Nanobody edits against Acetobacteraceae ZapA

The target was the cell division protein ZapA from Acetobacteraceae: MAQIMLRINGYAYTIGCRDGEERHLELMGAEVNRYVERIRASAGPSGEARMLVMASLIMADEMAELRAKLGSITADGKPDDRLDNQLNRMADRAEEIADSLERPAHLREQDA

The starting nanobody, numbered sequentially along its chain, was: EVQLVESGGGQVETGGSLRLSCQASGSTSKINQMAWFRQRPGKEREFVATINWDDGSTTYGSSVKGRFTISRDNAKSTVYLQMNSLKPEDTAVYYCYALTEGGESWGQGTQVTVSS

A model of the two together, with the target as the first chain:
């Protein structure tokens, strides 16, 4: 039995875990922080409990969307046309995000 | 616990500028974020700008981005809001906000009035 400390929204949480799960939980804590940062960017900062509730609701909404998309996969695990089209759109969006991240560093058109 | 005092509000013409200040006192070593919110007449309180106390990173509401600048002086536990190119729709009570380990604190607000 091991313990790790996660920092979410500036608050520290000590969480018990099985030996070997520490790195995975750290990654999951970082993912939760990404939702917190999205909320802070749009609605500003808020208290500990309110921020966690909002982050949890966004995560739950995304999970519901993913479960709906996975429900369109056939019984033998092959994606149907709707899921395949959605995966292509997600791939296109990932390329757009990567391009936007590379463009600021790549273009160097900014201030200096 | 943190107490917040705003200053710098007032009346200004469209296109003008104002600088708001907010000084925190009390347990200021526990501050995580400081921010400005505002409440326009007949509207709910809305996010204006925030600054992370540790790394100084800033985030702005879409209606003020490019016109307002939040900054800080950690030694004085003070946050500033430089408001440029003011518009009548910026007329509001502006509230200082602090997020600490112990919770949230709000100032009493300062009125900003932008005349046509």
């Amino acid at each position: 039995m091991a313990q790790i400390m996660l920092r979410i929204n500036g608050y520290a949480y000590t969480i018990g875990c099985r030996d070997g799960e520490e790195r995975h939980l750290e990654l999951m804590g970082a993912e939760v922080n990404r939702y917190v940062e999205r909320i802070r960017a749009s609605a500003g900062p808020s208290g500990e409990a309110r921020m966690l509730v909002m982050a949890s609701l966004i995560m739950a909404d995304e999970m519901a969307e993913l479960r709906a998309k996975l429900g369109s996969i056939t019984a033998d695990g092959k994606p149907d046309d709707r899921l395949d089209n959605q995966l292509n759109r997600m791939a296109d969006r990932a390329e757009e995000i990567a391009d936007s991240l590379e463009r600021p560093a790549h273009l160097r058109e900014q201030d200096a | 616990e943190v107490q917040l005092v705003e200053s710098g509000g007032g009346q200004v013409e469209t296109g003008g500028s104002l600088r708001l200040s907010c000084q925190a006192s009390g347990s200021t070593s526990k501050i995580n974020q400081m921010a400005w919110f505002r409440q326009r007449p007949g509207k709910e309180r809305e996010f204006v700008a925030t600054i992370n106390w540790d790394d100084g990173s800033t985030t702005y509401g879409s209606s003020v981005k490019g016109r307002f600048t939040i900054s800080r002086d950690n030694a004085k536990s003070t946050v500033y809001l430089q408001m440029n190119s003011l518009k009548p729709e910026d007329t509001a009570v502006y509230y200082c906000y602090a997020l600490t380990e112990g919770g949230e604190s709000w100032g009493q607000g300062t009125q900003v009035t932008v005349s046509s």

All structures and outcomes here were predicted computationally, and none was tested by experiment.

The first mutant, N32->A/Y97->S, underperformed the starting nanobody by a wide margin in silico. Originally, N32 in CDR1 only grazed the target's G10, while Y97 in CDR3 lay against the target's P45. The mutant could not be placed reliably. Aromatic rings pair well with proline, so losing the tyrosine was a plausible cause, though the edits were not tested separately.

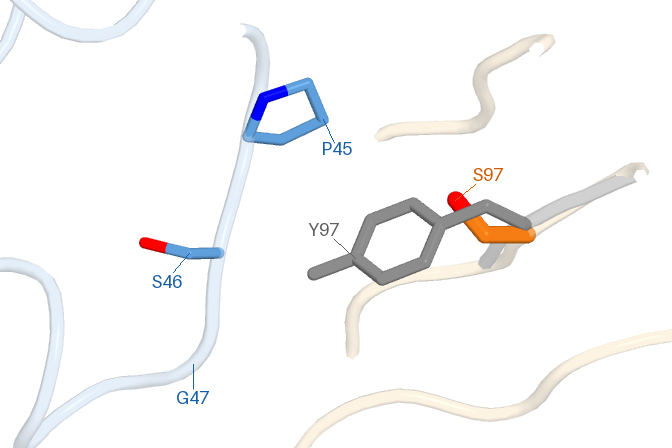
Y97->S overlaid on the earlier pose near target P45, S46 and G47, with the old side chain gray, the new one orange and target residues blue. The close-ups each come from a single predicted structure, whose polar contacts are dashed; the text follows the consensus of the predictions, so the two can differ.

N32->R/E104->Y was predicted to be very harmful. The nanobody's E104, in CDR3, had touched the target's S46 and G47 and hydrogen-bonded to the G47 backbone. Tyrosine removed that carboxylate and added bulk, but no dependable pose emerged to show which edit mattered.

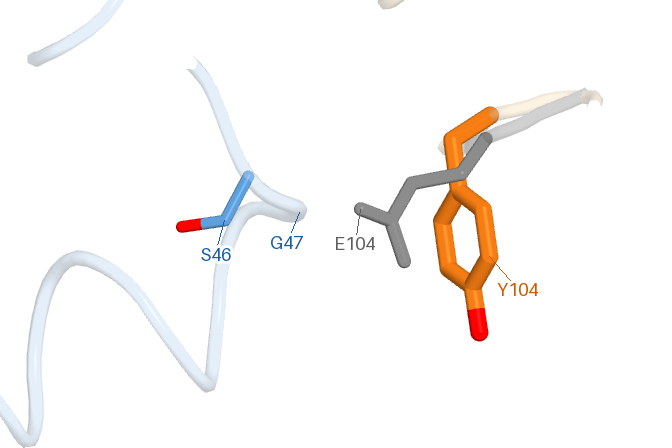
E104->Y overlaid on the earlier pose beside target S46 and G47.

With N32->Y/L99->T/E104->S, the modelled interaction became much weaker, and the binding position was uncertain. The CDR3 residues L99 and E104 had both rested against the target's S46, and their shorter replacements may have failed to reach that loop.

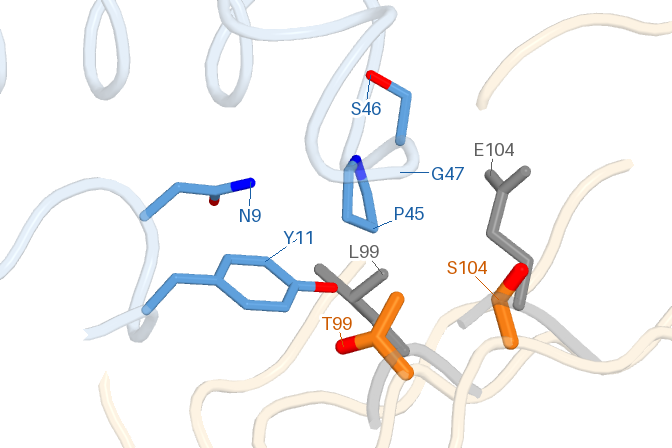
L99->T/E104->S overlaid on the earlier pose with target Y11 and P45 to G47.

L99->F/T100->I also fell far short of the starting design in silico. The nanobody's L99 had contacted target S46, and its T100 had brushed target Y11. Both edits added hydrophobic bulk to CDR3, but the predicted complex was too uncertain to explain the loss.

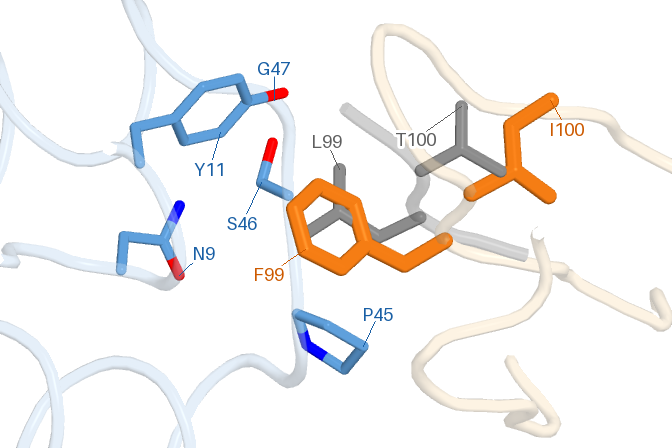
L99->F/T100->I near target N9, Y11 and P45 to G47.

N32->I outperformed the starting nanobody in silico and became the best design so far. Where asparagine had only skimmed the target's G10, isoleucine settled against both G10 and Y11. Glycine leaves its backbone exposed and tyrosine offers a broad ring, so a branched nonpolar side chain probably suited this patch.

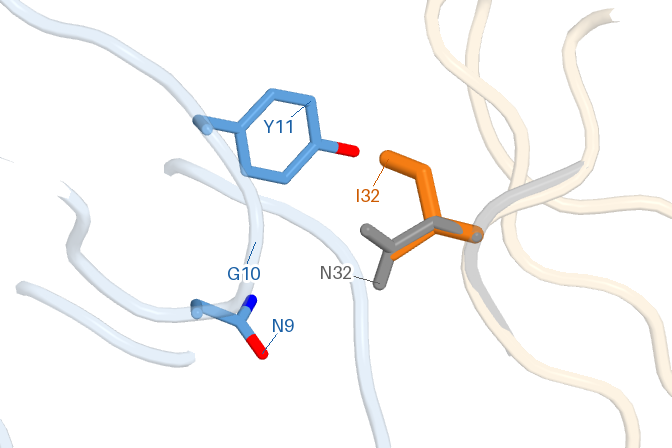
N32->I beside target N9, G10 and Y11, with the old nanobody overlaid on the new pose.

On that background, T50->P/T100->I/E101->Y made the modelled interaction far weaker and left no trustworthy pose. In the nanobody, T50 of CDR2 had touched target R40 and P45, the T100 backbone had hydrogen-bonded to target Y11, and E101 had made only glancing contacts. Proline may have distorted the strand carrying position 50, although the other edits could have contributed.

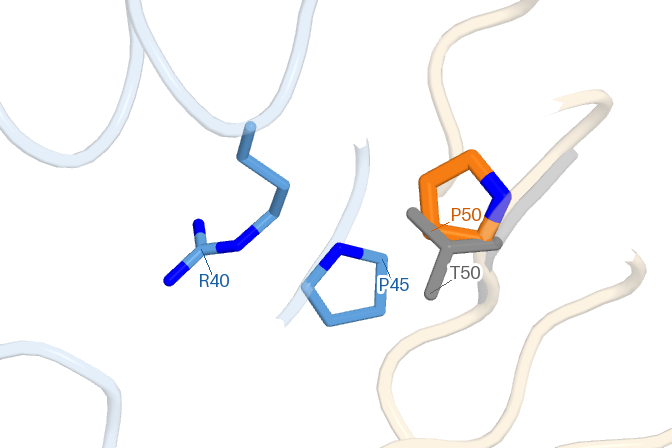
T50->P overlaid on the earlier pose near target R40 and P45.

T50->V/L99->E was predicted to be helpful and was carried forward alongside I32. The nanobody's V50 kept its contact with target P45 but lost R40. L99 had by this point simply leaned on target Y11, whereas E99 also hydrogen-bonded to it, touched G47 and bonded to the backbone of target G47 and E48. A carboxylate is a good acceptor for a tyrosine hydroxyl and exposed backbone amides, which may explain part of the gain.

The surrounding interface shifted too. The nanobody's Q33 and N52 gained hydrogen bonds to target N9 and R40, respectively, and its D54 formed a salt bridge with target R7. Its T100 lost the backbone bond to Y11, and its E104 lost contact with S46.

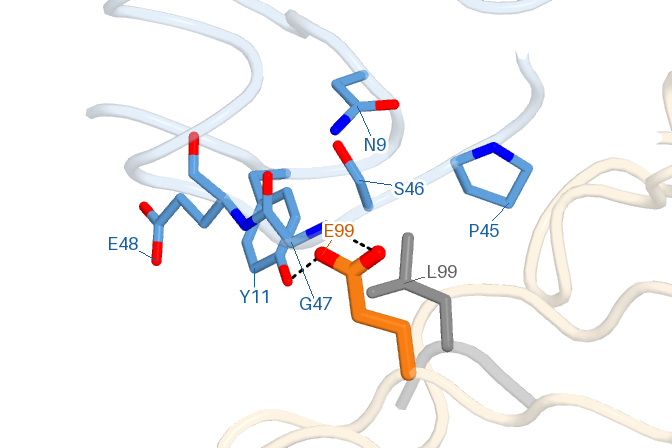
L99->E among target N9, Y11 and P45 to E48.

N52->Q/D55->F/Y97->M heavily underperformed the best design so far in silico, with no credible placement on the target. The nanobody's N52 had bonded to target R40, while D55 had no consistent partner. Its Y97 had covered target P45 and now also bonded to the G47 backbone, a double role that methionine, lacking both ring and hydroxyl, was unlikely to fill.

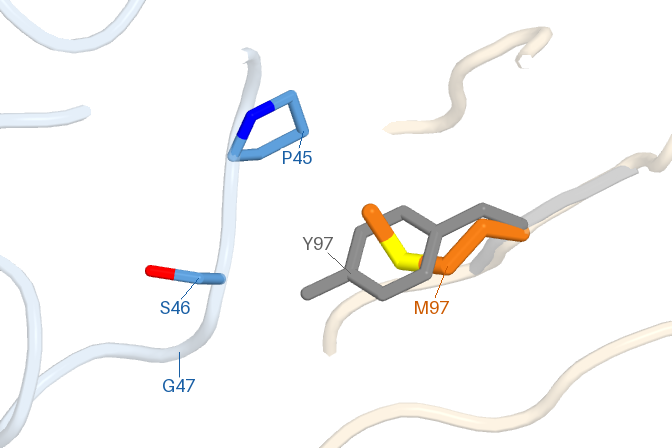
Y97->M overlaid on the earlier pose beside target P45, S46 and G47.

For I32->Y/E99->T, the modelled interaction weakened sharply. The nanobody's Y32 still met target Y11 but no longer G10. Its T99 only brushed target Y11 and S46 and made none of the glutamate's hydrogen bonds, presumably because threonine was too short to bridge Y11 and the loop backbone.

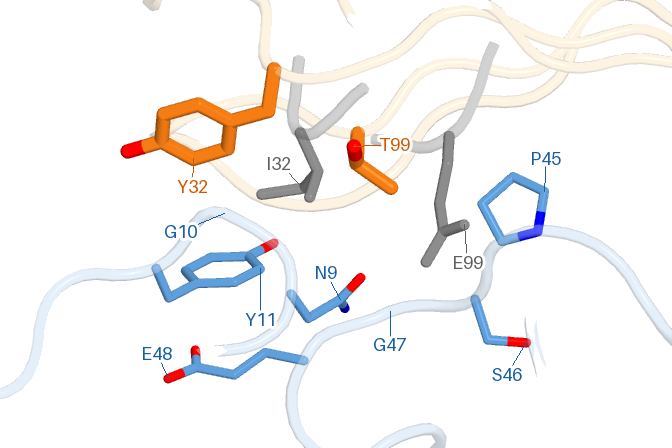
I32->Y/E99->T with target N9 to Y11 and P45 to E48.

I32->Y/V50->T was predicted to be very harmful as well. It replaced the nanobody's isoleucine against target G10 and Y11 and its valine against P45, and no convincing pose resulted. Threonine had already occupied position 50 in designs that docked, so suspicion fell more on the bulky tyrosine.

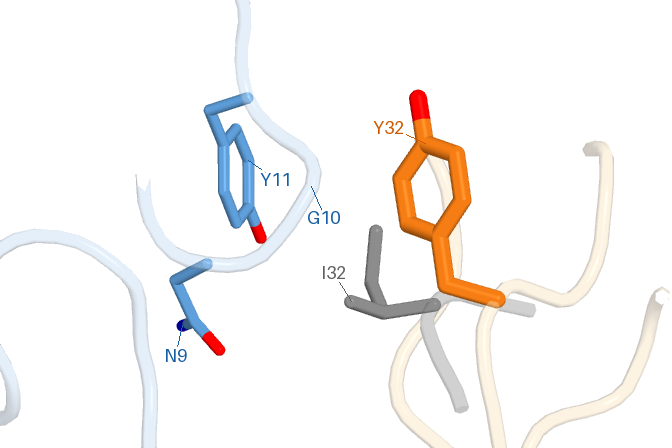
I32->Y beside target N9, G10 and Y11.

E99->I underperformed the best design so far in silico. Isoleucine made contact with the target's Y11, P45 and S46, and the nanobody's Q33 gained a bond to the target's N9 backbone, but the glutamate's hydrogen bonds to Y11, G47 and E48 disappeared. This single edit suggested that polar bonding was worth more here than nonpolar contact.

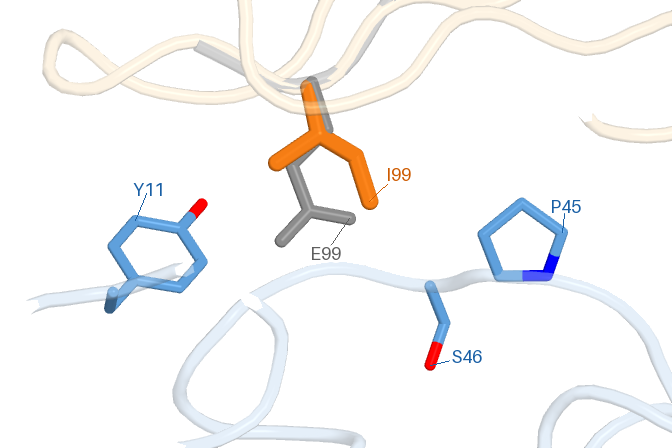
E99->I near target Y11, P45 and S46, with the old nanobody overlaid on the new pose.

The modelled interaction was much weaker with I32->S/N52->D, and the nanobody had no well-defined position. Serine gave up the nonpolar bulk that had met target G10 and Y11. Aspartate might in principle have paired with target R40, the old partner of N52, but the pair of edits showed no such benefit.

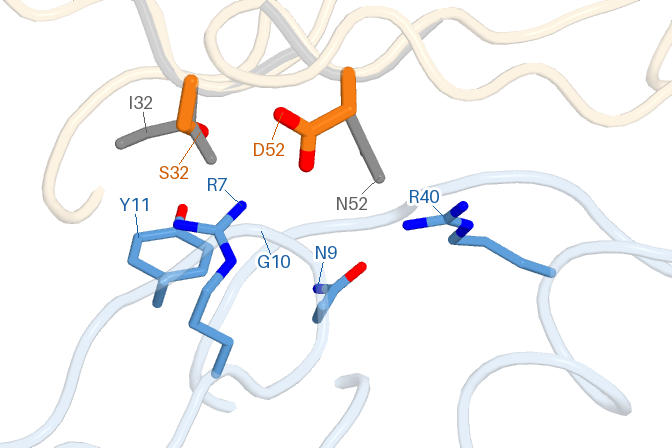
I32->S/N52->D overlaid on the earlier pose with target R7, N9 to Y11 and R40.

Y97->W alone was predicted to do substantial harm. Tryptophan still lay against target P45 but lost tyrosine's bond to the G47 backbone. The nanobody's E99 lost its own bond to G47 and its I32 left target G10, although its T59 gained a hydrogen bond to target E37. The larger ring probably nudged the interface out of register.

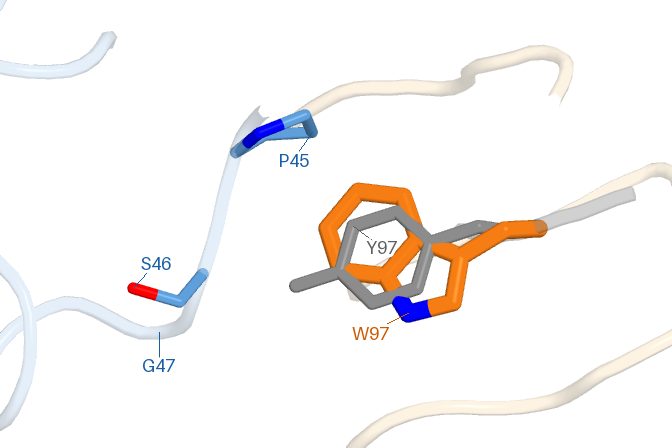
Y97->W beside target P45, S46 and G47.

I32->F/D54->I/Y97->R lagged far behind the best design so far in silico and gave no reliable complex. It replaced the nanobody residues that touched target G10 and Y11, formed the salt bridge to R7, and engaged P45 and G47. Isoleucine could not preserve a charge pair, but any of the edits could have been responsible.

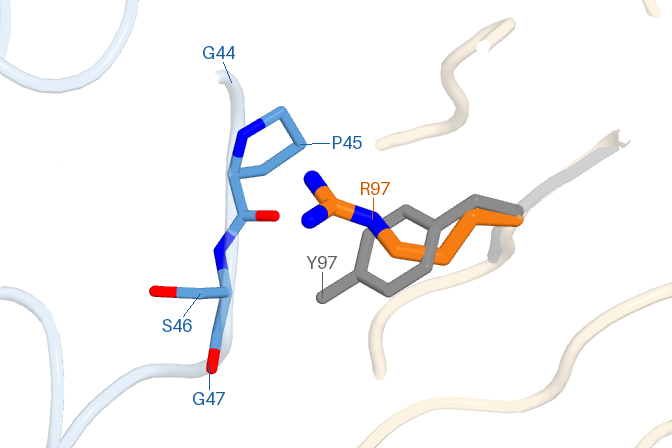
Y97->R overlaid on the earlier pose along target G44 to G47.

N52->L/T59->R/Y97->F left the modelled interaction much weaker. In CDR2, L52 traded a hydrogen bond with target R40 for nonpolar contact, and R59 kept touching target A41 while adding a salt bridge to E37. The nanobody's F97 stayed on target P45 but had no hydroxyl to bond with G47. Its E99 also lost the G47 bond, and its framework residue F47 lost target A41. The resemblance to Y97->W suggested that the tyrosine hydroxyl helped hold the target loop in place.

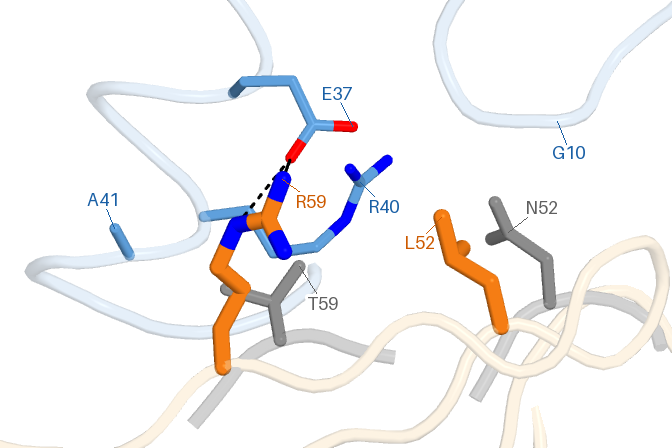
N52->L/T59->R with target G10, E37, R40 and A41.

I32->A/V50->I/E99->V was predicted to be strongly harmful, and its pose was unresolved. Alanine offered less surface to target G10 and Y11, isoleucine added bulk beside P45, and valine could not reproduce the glutamate's hydrogen bonds. Their separate effects remained unknown.

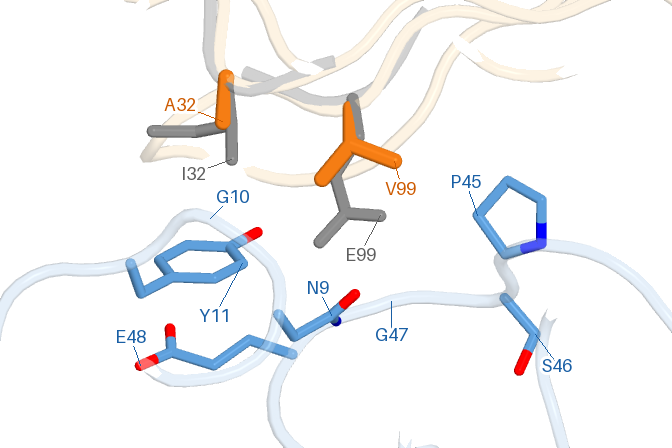
I32->A/E99->V overlaid on the earlier pose with target N9 to Y11 and P45 to E48.

S29->V/N52->L/G102->S outperformed the best design so far in silico and took its place. Nanobody positions 29 in CDR1 and 102 in CDR3 had no lasting target contact before or after. L52 again replaced the hydrogen bond to target R40 with nonpolar contact, plausibly along the arginine's aliphatic stem. No edit could be credited alone, but leucine's presence here suggested that it had not caused the large loss with N52->L/T59->R/Y97->F.

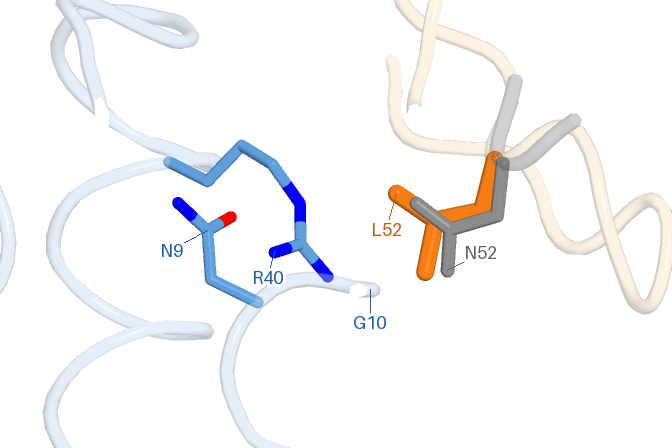
N52->L near target N9, G10 and R40.

With Y97->R/E99->Q, the modelled interaction dropped steeply and no reliable pose remained. Both original nanobody residues had bonded to the target's G47 backbone, with Y97 also covering P45 and E99 bonding to Y11. Losing the ring and the negative charge together probably undermined the hold on this loop.

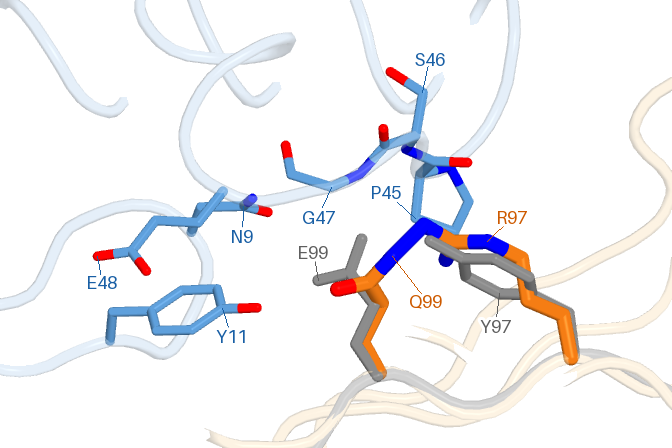
Y97->R/E99->Q overlaid on the earlier pose with target N9, Y11 and P45 to E48.

The best design overall carried S29->V/N32->I/T50->V/N52->L/L99->E/G102->S. It far outperformed the starting nanobody in silico, although its predicted interface was only moderately confident. Its sequence was: EVQLVESGGGQVETGGSLRLSCQASGSTVKIIQMAWFRQRPGKEREFVAVILWDDGSTTYGSSVKGRFTISRDNAKSTVYLQMNSLKPEDTAVYYCYAETESGESWGQGTQVTVSS

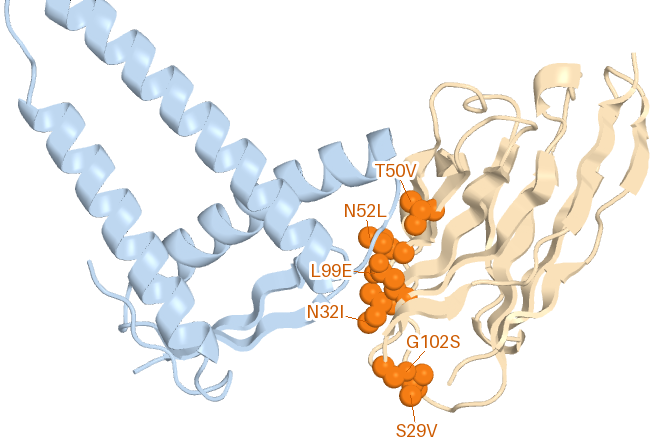
The whole final complex, with ZapA pale blue, the nanobody pale orange and side chains that differ from the start as orange spheres.

The predictions favored a binder that enclosed the target's G44 to G47 loop. Target P45 was surrounded by the nanobody's Q33, A35, F37, F47, V50 and Y97, a largely nonpolar and aromatic pocket, while Y97, E99 and E104 hydrogen-bonded to the target's G47 backbone. Tyrosine was preferred at nanobody position 97, where it supplied both ring and hydroxyl, and glutamate at 99, where it also bonded to target Y11.

Around that core, the predictions favored isoleucine at nanobody position 32 against target G10 and Y11. The best design also had V50 and L52 against target R40, T59 against A41, Q33 bonded to N9 and an acidic D54 paired with R7, though none of these was tested alone. The clearest things to avoid were tryptophan at 97 and trading the carboxylate at 99 for a nonpolar side chain. Other replacements of Y97 or E104, and small or aromatic residues at 32, also fared poorly in silico, but only in combination with other edits. New polar contacts to target E37 did not make up for losing hydrogen bonds to the target's G47 backbone.